Mutating a nanobody against a DUF2829 domain-containing protein

The target, a DUF2829 domain-containing protein from Negativicutes (possibly one domain of it): MELKEGLLGFDTAIQLLKDDCKVTREKWVEQGKFIVYQKGYPKGIPCNKNTAEAWGLNEGDLFICNPYLQVRNEDGSHSMYSPSSDDVLAEDWCLYLTDDELAFNGLI

The starting binder, a 114-residue nanobody (VHH): QVQLVETGGGLVQPGGSLRLSCTASGFSRSEGVNTWYRQAPGKQRELVAVIITFFGKTNYTDSVRGRFTISRDNTKNMVYLQMNSLKPEDTAVYYCNVASSDSWGQGTQVTVSS

A model of the two together, with the target as the first chain:
């Protein structure tokens, strides 16, 4: 697959996210940064101690979580992803491939 | 959570054929990257075949090119590896992966022996 053939607009990246794919931007590849769709827990999940303390709940109380986008940052941490206008208008979106998959396909 | 189950392995003579199947459960649509790996005793797990379903693109390691075919059945949400012209060096436990998951199944044993 040629690199330019895998570059996408944000609309296609969103479609891929909803299909449980990981997506990145070409400019993020060296950072190891990518986005996932977190479907959430619309019927609730038992909250852990940290969640219970933050919200004044008891451990084990059901905690409803709506869907959202999550980013894996360069340092391996995870946070909520809110796209900037540059992200929305970008045309360098692509599937996130692991280093092994990149090497296997001759992209690195 | 995605759970992976590989099936279709077995004992086969050199030159024979097998078709491996990968079932992913847990609401994953395997539209992104689907892979087959294999691991022979005492060796590292190696990537054998890749399909990027959204783009209809495939790739293979050199030792299996022309003999193995990776495919996906969207209706059944299944990924296959058709293995033809099997050789003793293809003997390994075969593992699938979907959407570049960190989760692995138990694999399916393929043994090619005369």
């Amino acid at each position: 697959m040629e690199l330019k053939e895998g570059l996408l607009g944000f609309d296609t990246a969103i479609q891929l996210l909803k299909d449980d794919c990981k997506v990145t931007r070409e400019k993020w590849v060296e950072q190891g940064k990518f986005i996932v769709y977190q479907k959430g827990y619309p019927k609730g999940i038992p909250c852990n101690k940290n969640t219970a303390e933050a919200w004044g709940l008891n451990e084990g109380d059901l905690f409803i979580c709506n869907p959202y986008l999550q980013v894996r940052n360069e340092d391996g941490s995870h946070s909520m992803y809110s796209p900037s206008s540059d992200d929305v208008l970008a045309e360098d979106w692509c599937l996130y491939l692991t280093d092994d998959e990149l090497a296997f396909n001759g992209l690195i | 959570q995605v759970q992976l189950v590989e099936t279709g392995g077995g004992l086969v003579q050199p030159g024979g054929s097998l078709r491996l199947s990968c079932t992913a459960s847990g609401f994953s649509r395997s539209e992104g990257v689907n892979t087959w790996y294999r691991q022979a005793p005492g060796k590292q797990r190696e990537l054998v075949a890749v399909i990027i379903t959204f783009f209809g693109k495939t790739n293979y390691t050199d030792s299996v090119r022309g003999r193995f075919t990776i495919s996906r059945d969207n209706t059944k949400n299944m990924v296959y590896l058709q293995m033809n012209s099997l050789k003793p060096e293809d003997t390994a436990v075969y593992y699938c992966n979907v959407a570049s998951s960190d989760s692995w199944g138990q694999g399916t044993q393929v043994t090619v022996s005369s």

The site on the target includes the helical residues Thr12, Gln15, Leu16, Asp19, Asp100, Glu101, Phe104 and Asn105. Strands contribute Tyr37, Gln38 and Leu95, and loops add Met1, Leu3, Asp20, Cys21, Lys22, Tyr41, Tyr96, Leu97, Thr98 and Leu107. Numbering runs sequentially along each chain and follows no antibody scheme.

Nothing here rests on binding measurements; every structure and effect is predicted. Each variant is made from, and compared with, the best design so far, called the template. Mutations are always in the nanobody, mostly in its binding loops, CDR1 to CDR3. The first template is the starting design, which cannot be placed on the target with confidence.

1. Glu31 to Gly in CDR1, with Phe54 to Glu in CDR2, is predicted to weaken binding. The pair removes one acid and puts another in place of an aromatic ring. Neither design has a reliable pose, so contacts cannot explain the result or divide the blame. The template stays.

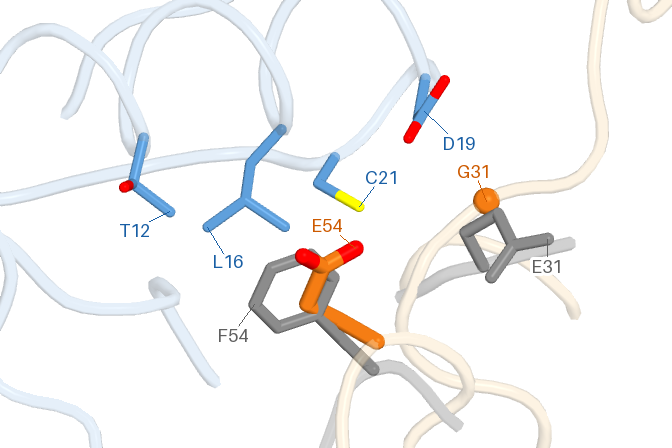
Glu31 to Gly and Phe54 to Glu near target Thr12, Leu16 and Asp19, with old side chains gray, new ones orange and target residues blue. Here and below, any dashes link polar atoms that lie close in one sampled model; the description keeps to bonds found in a majority of the models.

2. Phe55 to Leu in CDR2 is worth a look, because it impairs predicted binding. Leucine is still hydrophobic, so size or ring shape may matter here, although there is no trustworthy pose to check. Phe55 is kept.

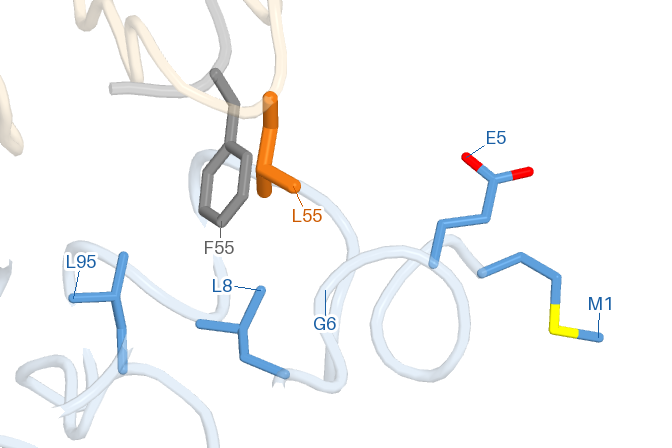
Phe55 to Leu, with target Met1, Gly6, Leu8 and Leu95.

3. For Ser28 to Tyr in CDR1, the computed effect is about neutral. A much larger side chain seems to be tolerated, but the placement remains uncertain and the mutation is not adopted.

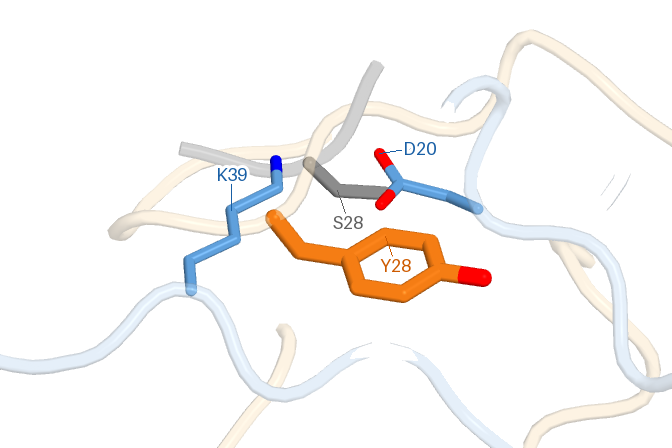
Ser28 to Tyr near target Asp20 and Lys39, with the old binder laid onto the new pose.

4. Val33 to Ile in CDR1, with Ser100 to Trp in CDR3, weakens modelled binding. Both add bulk, tryptophan far more. Crowding is conceivable, but neither mutation is isolated and no dependable contacts emerge. Both are dropped.

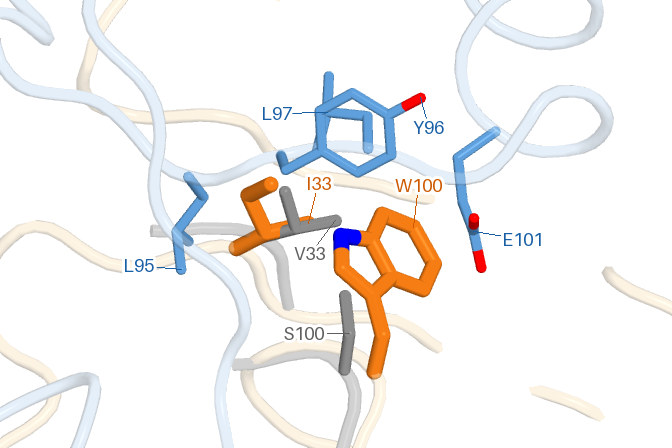
Val33 to Ile and Ser100 to Trp near target Leu95, Leu97 and Glu101, with the old binder laid onto the new pose.

5. Gly32 to Pro in CDR1 deserves attention, as it is expected to impair binding. Proline restricts the backbone and removes its amide hydrogen, so the loop may need glycine's freedom or its hydrogen-bond donor. With the pose unresolved, this is only an inference. Gly32 stays.

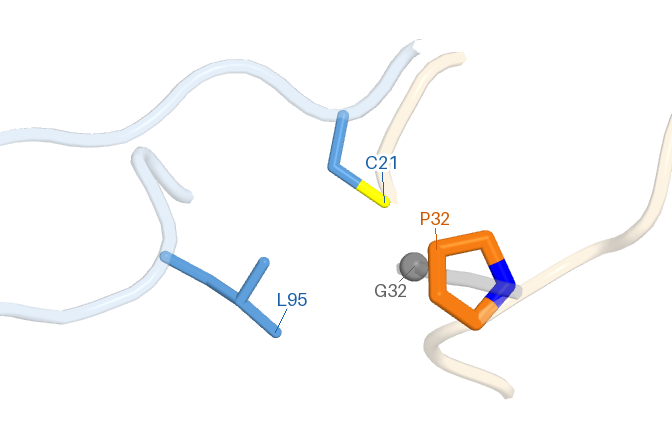
Gly32 to Pro, with target Cys21 and Leu95.

6. With Asn59 to Ser in CDR2 and Ser100 to Asp in CDR3, the predicted effect is unfavorable. One shortens a polar side chain and the other adds negative charge. No reliable complex shows which matters, and the template is unchanged.

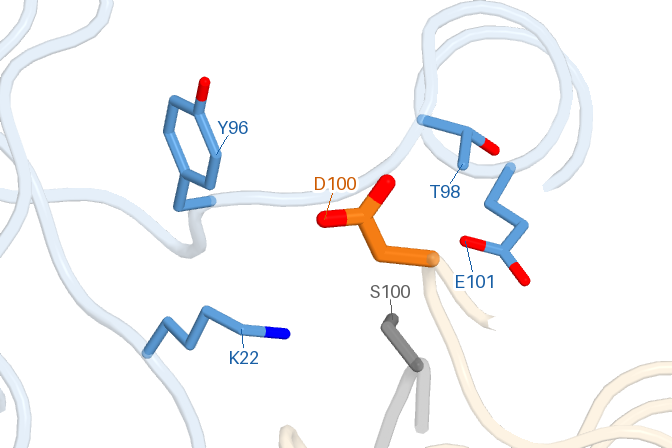
Ser100 to Asp, with target Lys22, Thr98 and Glu101.

7. Phe55 to Val is computed to weaken binding, again without a convincing pose. Two smaller aliphatic residues have now each fallen short here, which suggests that hydrophobicity alone does not replace the ring. Phe55 remains.

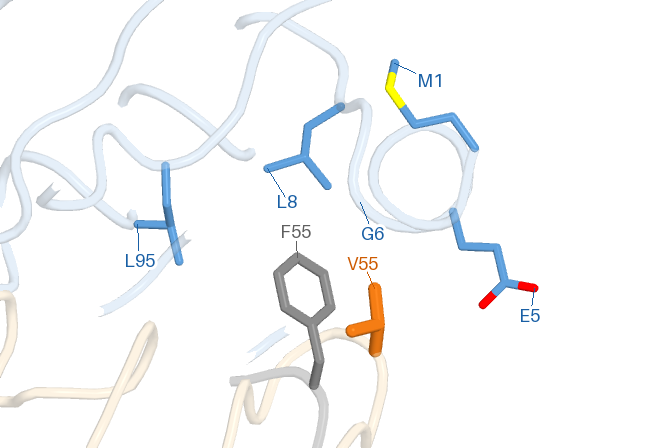
Phe55 to Val, with target Met1, Gly6, Leu8 and Leu95.

8. Arg29 to Asp in CDR1, with Phe55 to Leu, merits a look, because it impairs modelled binding. Leu55 is already unfavorable alone and the placement is still unsure, so this says little about reversing the charge at 29. Neither is kept.

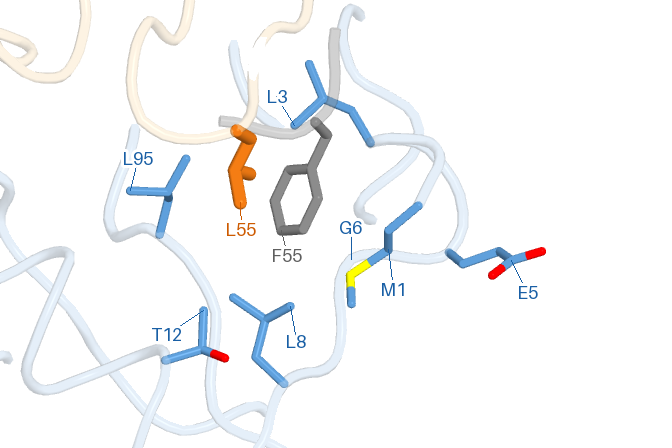
Phe55 to Leu, with target Leu3, Leu8, Thr12 and Leu95.

9. The expected effect of Phe54 to Gly is unfavorable. Glycine removes the whole side chain and loosens the backbone. Contacts remain undefined, but both variants that give up this ring fare worse, suggesting that it is useful. The template keeps it.

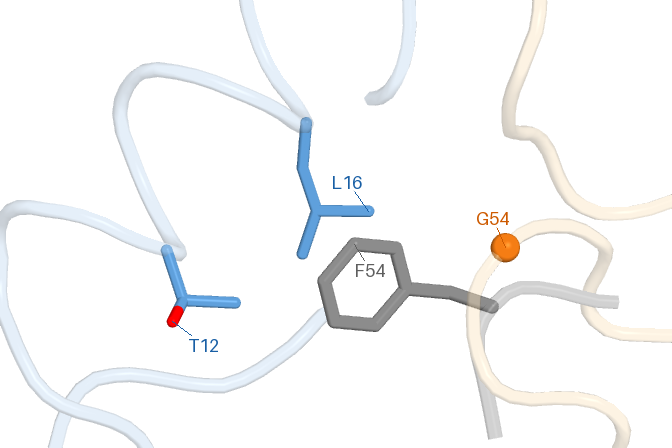
Phe54 to Gly, with target Thr12 and Leu16.

10. Asn59 to Ala weakens predicted binding. Alanine, like the serine of variant 6, lacks asparagine's amide, so that group's reach or hydrogen bonding may count. No firm pose confirms this. Asn59 stays.

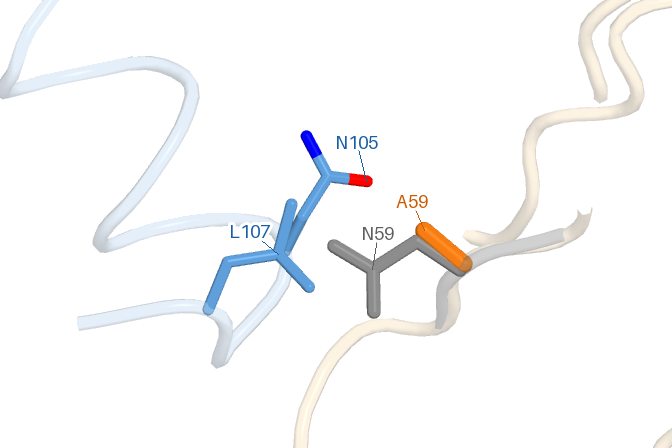
Asn59 to Ala near target Asn105 and Leu107, with the old binder laid onto the new pose.

11. Thr35 to Val in CDR1, with Ile52 to Val, Phe55 to Val and Lys57 to Arg in CDR2, is worth examining, as the set impairs computed binding. Val55 could account for this by itself, and without a settled pose the other three cannot be judged. All are discarded.

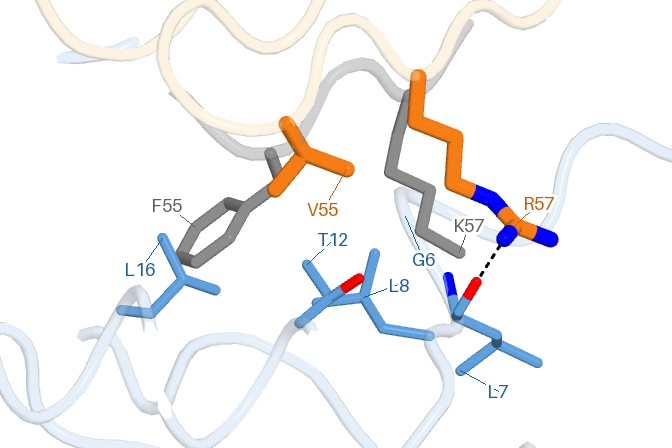
Phe55 to Val and Lys57 to Arg near target Gly6, Leu8 and Leu16, with the old binder laid onto the new pose.

12. For Ala99 to Asn in CDR3, the predicted effect is favorable. The nanobody now takes a defined position. The Asn99 side chain hydrogen-bonds to the backbone of target Asp20, while its own backbone bonds to target Lys22. Alanine's methyl group cannot make the first bond, so the amide plausibly helps anchor the loop. This variant becomes the template.

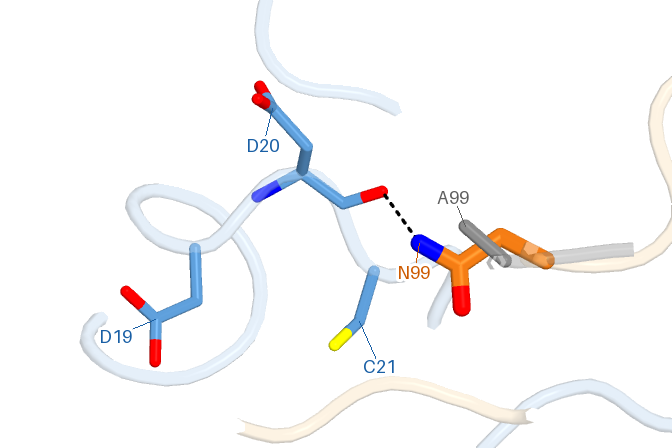
Ala99 to Asn, with target Asp19, Asp20 and Cys21.

13. Phe27 to Tyr in CDR1, with Phe55 to Glu, is expected to weaken binding. In the template, Phe27 rests against target Asp20, and Phe55 against target Gly6 and Leu95; the variant can no longer be placed reliably. A carboxylate would suit that nonpolar patch poorly, in keeping with the other losses at 55, but Tyr27 may contribute too. Both are dropped.

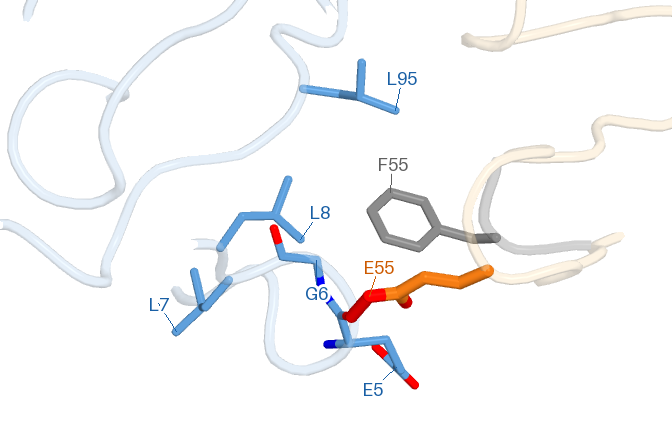
Phe55 to Glu, with target Glu5, Gly6, Leu8 and Leu95.

14. Ser28 to Thr, Thr53 to Ser (CDR2), Lys57 to Arg and Ser100 to Gly are worth a look together, because they improve predicted binding. The mutated residues actually lose contacts. Ser28 touched target Asp19 and made a backbone hydrogen bond to target Asp20, whereas Thr28 holds no steady contact; position 53 has none before or after. Lys57 lay against target Met1 and formed a salt bridge with target Glu5, while Arg57 only grazes target Asn105. Ser100 hydrogen-bonded to target Lys22 and Glu101, and Gly100 just brushes target Thr98 and Glu101. The pose also shifts: Ile52 gains target Leu95, Phe54 trades target Leu8 for Gln15, Phe27 leaves target Asp20, and Phe55 leaves target Gly6. The new seating may explain the gain, but no single mutation can be credited. All four enter the template.

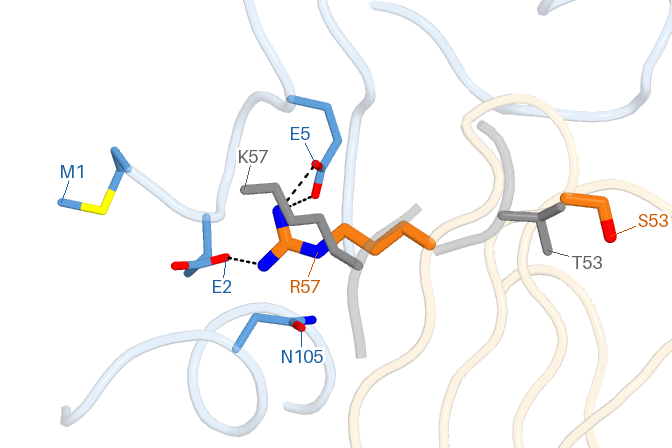
Lys57 to Arg and Thr53 to Ser, with target Met1, Glu2, Glu5 and Asn105.

15. For Glu31 to Lys, the modelled effect is favorable. Glu31 held a negative charge close to target Asp19 and Asp20. Lys31 lies against that Asp19 and forms a salt bridge with it, so a likely repulsion becomes an attraction. Variant 1 also removed this acid, but offered no positive charge and changed Phe54 as well. Lys31 is carried forward.

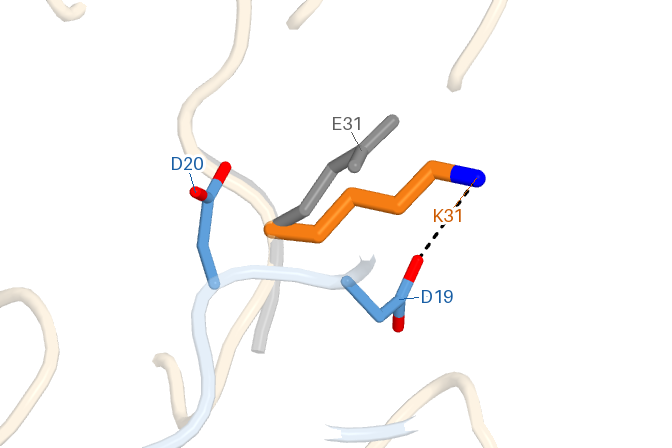
Glu31 to Lys, with target Asp19 and Asp20.

16. Arg29 to Val is predicted to weaken binding. Arg29 leaned on target Asp20, albeit near the like charge of target Lys39, and Val29 makes no lasting contact. Both the Lys31 salt bridge and the Phe54 contact with target Asp19 disappear as well. The long, basic side chain seems to help hold this region against the target's acids. Arg29 stays.

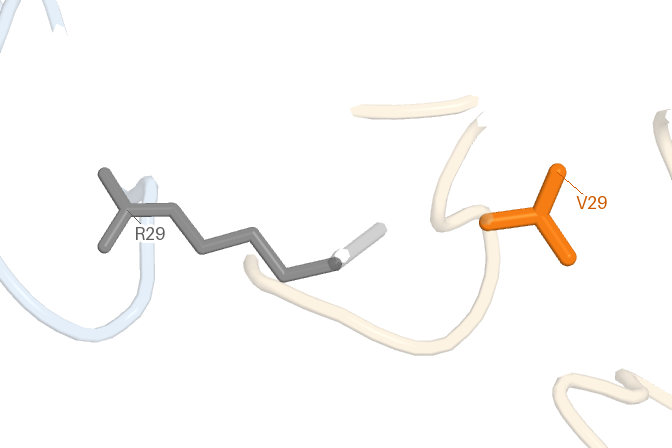
Arg29 to Val, with the old binder laid onto the new pose and no target residue close enough to draw.

17. Arg29 to Asn, Thr35 to Glu, Arg57 to Tyr and Asn59 to Pro deserve a look, because together they greatly impair computed binding. No credible pose survives. In the template, Arg29 meets target Asp20, Thr35 skims target Glu101, and Arg57 brushes target Gly106, Leu107 and Ile108. Asn59 sits against target Phe104 and hydrogen-bonds to the backbone of target Asn105. The variant thus replaces two contacting side chains and probably brings an acid near another acid, though their shares cannot be separated. None is kept.

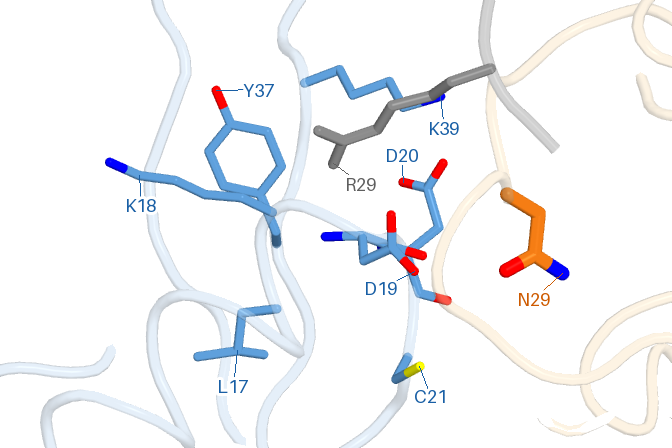
Arg29 to Asn near target Asp19, Asp20 and Lys39, with the variant laid onto the earlier design's pose.

18. With Val50 to Ala and Arg57 to Ser, both in CDR2, the predicted effect is favorable. Val50 touched target Phe104 and Leu107, and Ala50 keeps only the former. Ser57 gives up arginine's glancing contacts. Framework Tyr37 of the nanobody switches its hydrogen bond from target Asp100 to Glu101, and also settles against that glutamate. Ile52 gains target Asn105, while Ile52 and Phe55 both leave target Leu95. Smaller side chains may let this face fit the target's helix better, but either mutation could be responsible. Both join the template.

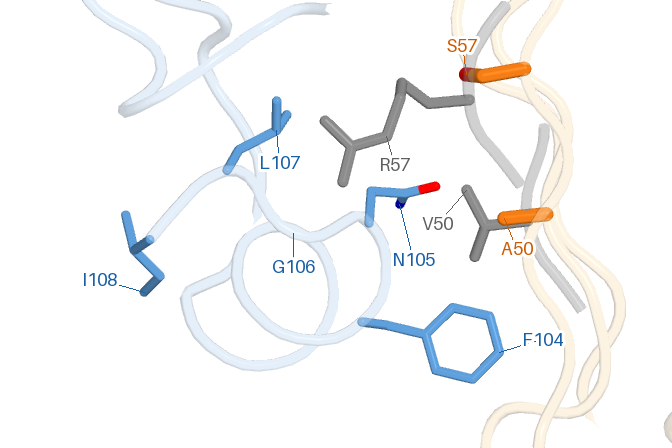
Val50 to Ala and Arg57 to Ser, with target Phe104, Asn105 and Leu107.

19. Thr35 to Asp is expected to weaken binding. Thr35 only skims target Glu101, whereas Asp35 presses a negative charge against it. The nanobody's Tyr37 loses its packing on that glutamate, Asn99 its packing on target Lys22, and Arg29 a hydrogen bond to the backbone of target Tyr37. Repulsion is the likely cause, and would also fit Glu35 in variant 17. Thr35 stays.

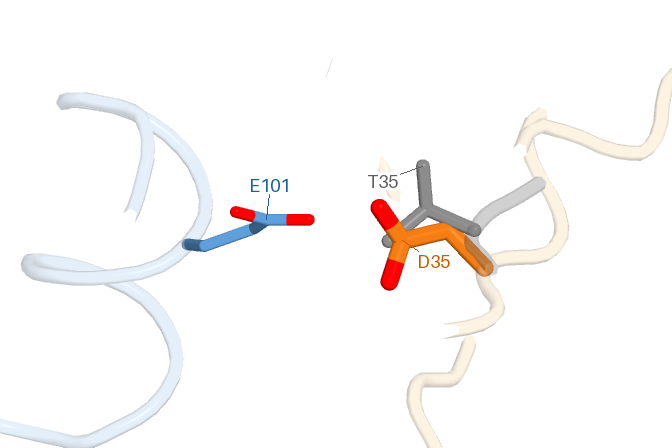
Thr35 to Asp, with target Glu101.

The best design overall is variant 18, which carries Thr28, Lys31, Ala50, Ser53, Ser57, Asn99 and Gly100. Its predicted binding is far better than that of the start, although the modelled interface is only moderately confident.

Its sequence: QVQLVETGGGLVQPGGSLRLSCTASGFTRSKGVNTWYRQAPGKQRELVAAIISFFGSTNYTDSVRGRFTISRDNTKNMVYLQMNSLKPEDTAVYYCNVNGSDSWGQGTQVTVSS

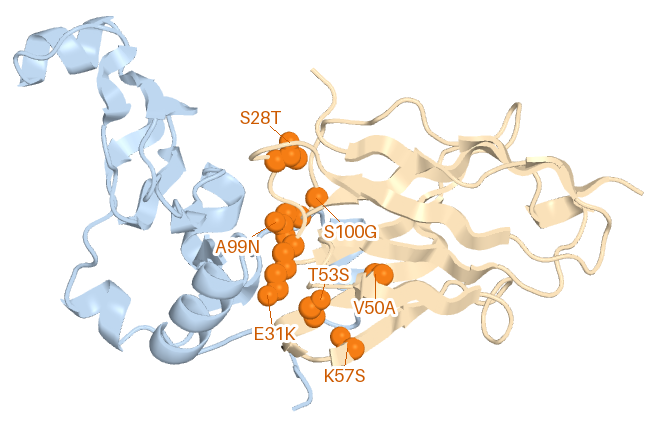
The whole final complex, with the target pale blue, the binder pale orange and side chains that differ from the start as orange spheres.

Around target Asp19 and Asp20, the predictions favor long, basic side chains: Lys31 forms a salt bridge with the first and Arg29 with the second. They also favor glycine at 32, whose backbone bonds to that of target Asp19, and an amide at 99, where asparagine links the target's Asp20 backbone and Lys22.

In CDR2 they favor aromatic rings, with Phe54 on target Thr12, Gln15, Leu16 and Asp19, and Phe55 on target Leu3 and Leu16. Asn59 supplies an amide that bonds to target Asn105 while resting on target Phe104. Further packing comes from Phe27 on target Tyr41, Val33 on target Leu95 and Leu97, Leu47 and Ala50 on target Phe104, and Ile52 on target Asn105.

Near target Glu101, the predictions favor neutral partners: the nanobody's Tyr37 and the backbone of Gly100 donate hydrogen bonds, with Thr35 alongside. Small residues at 50, 57 and 100 appear suitable, though each arrives with other mutations. The predictions argue against acids at 31 or 35, proline at 32, and losing Arg29, the Asn59 amide or either CDR2 phenylalanine.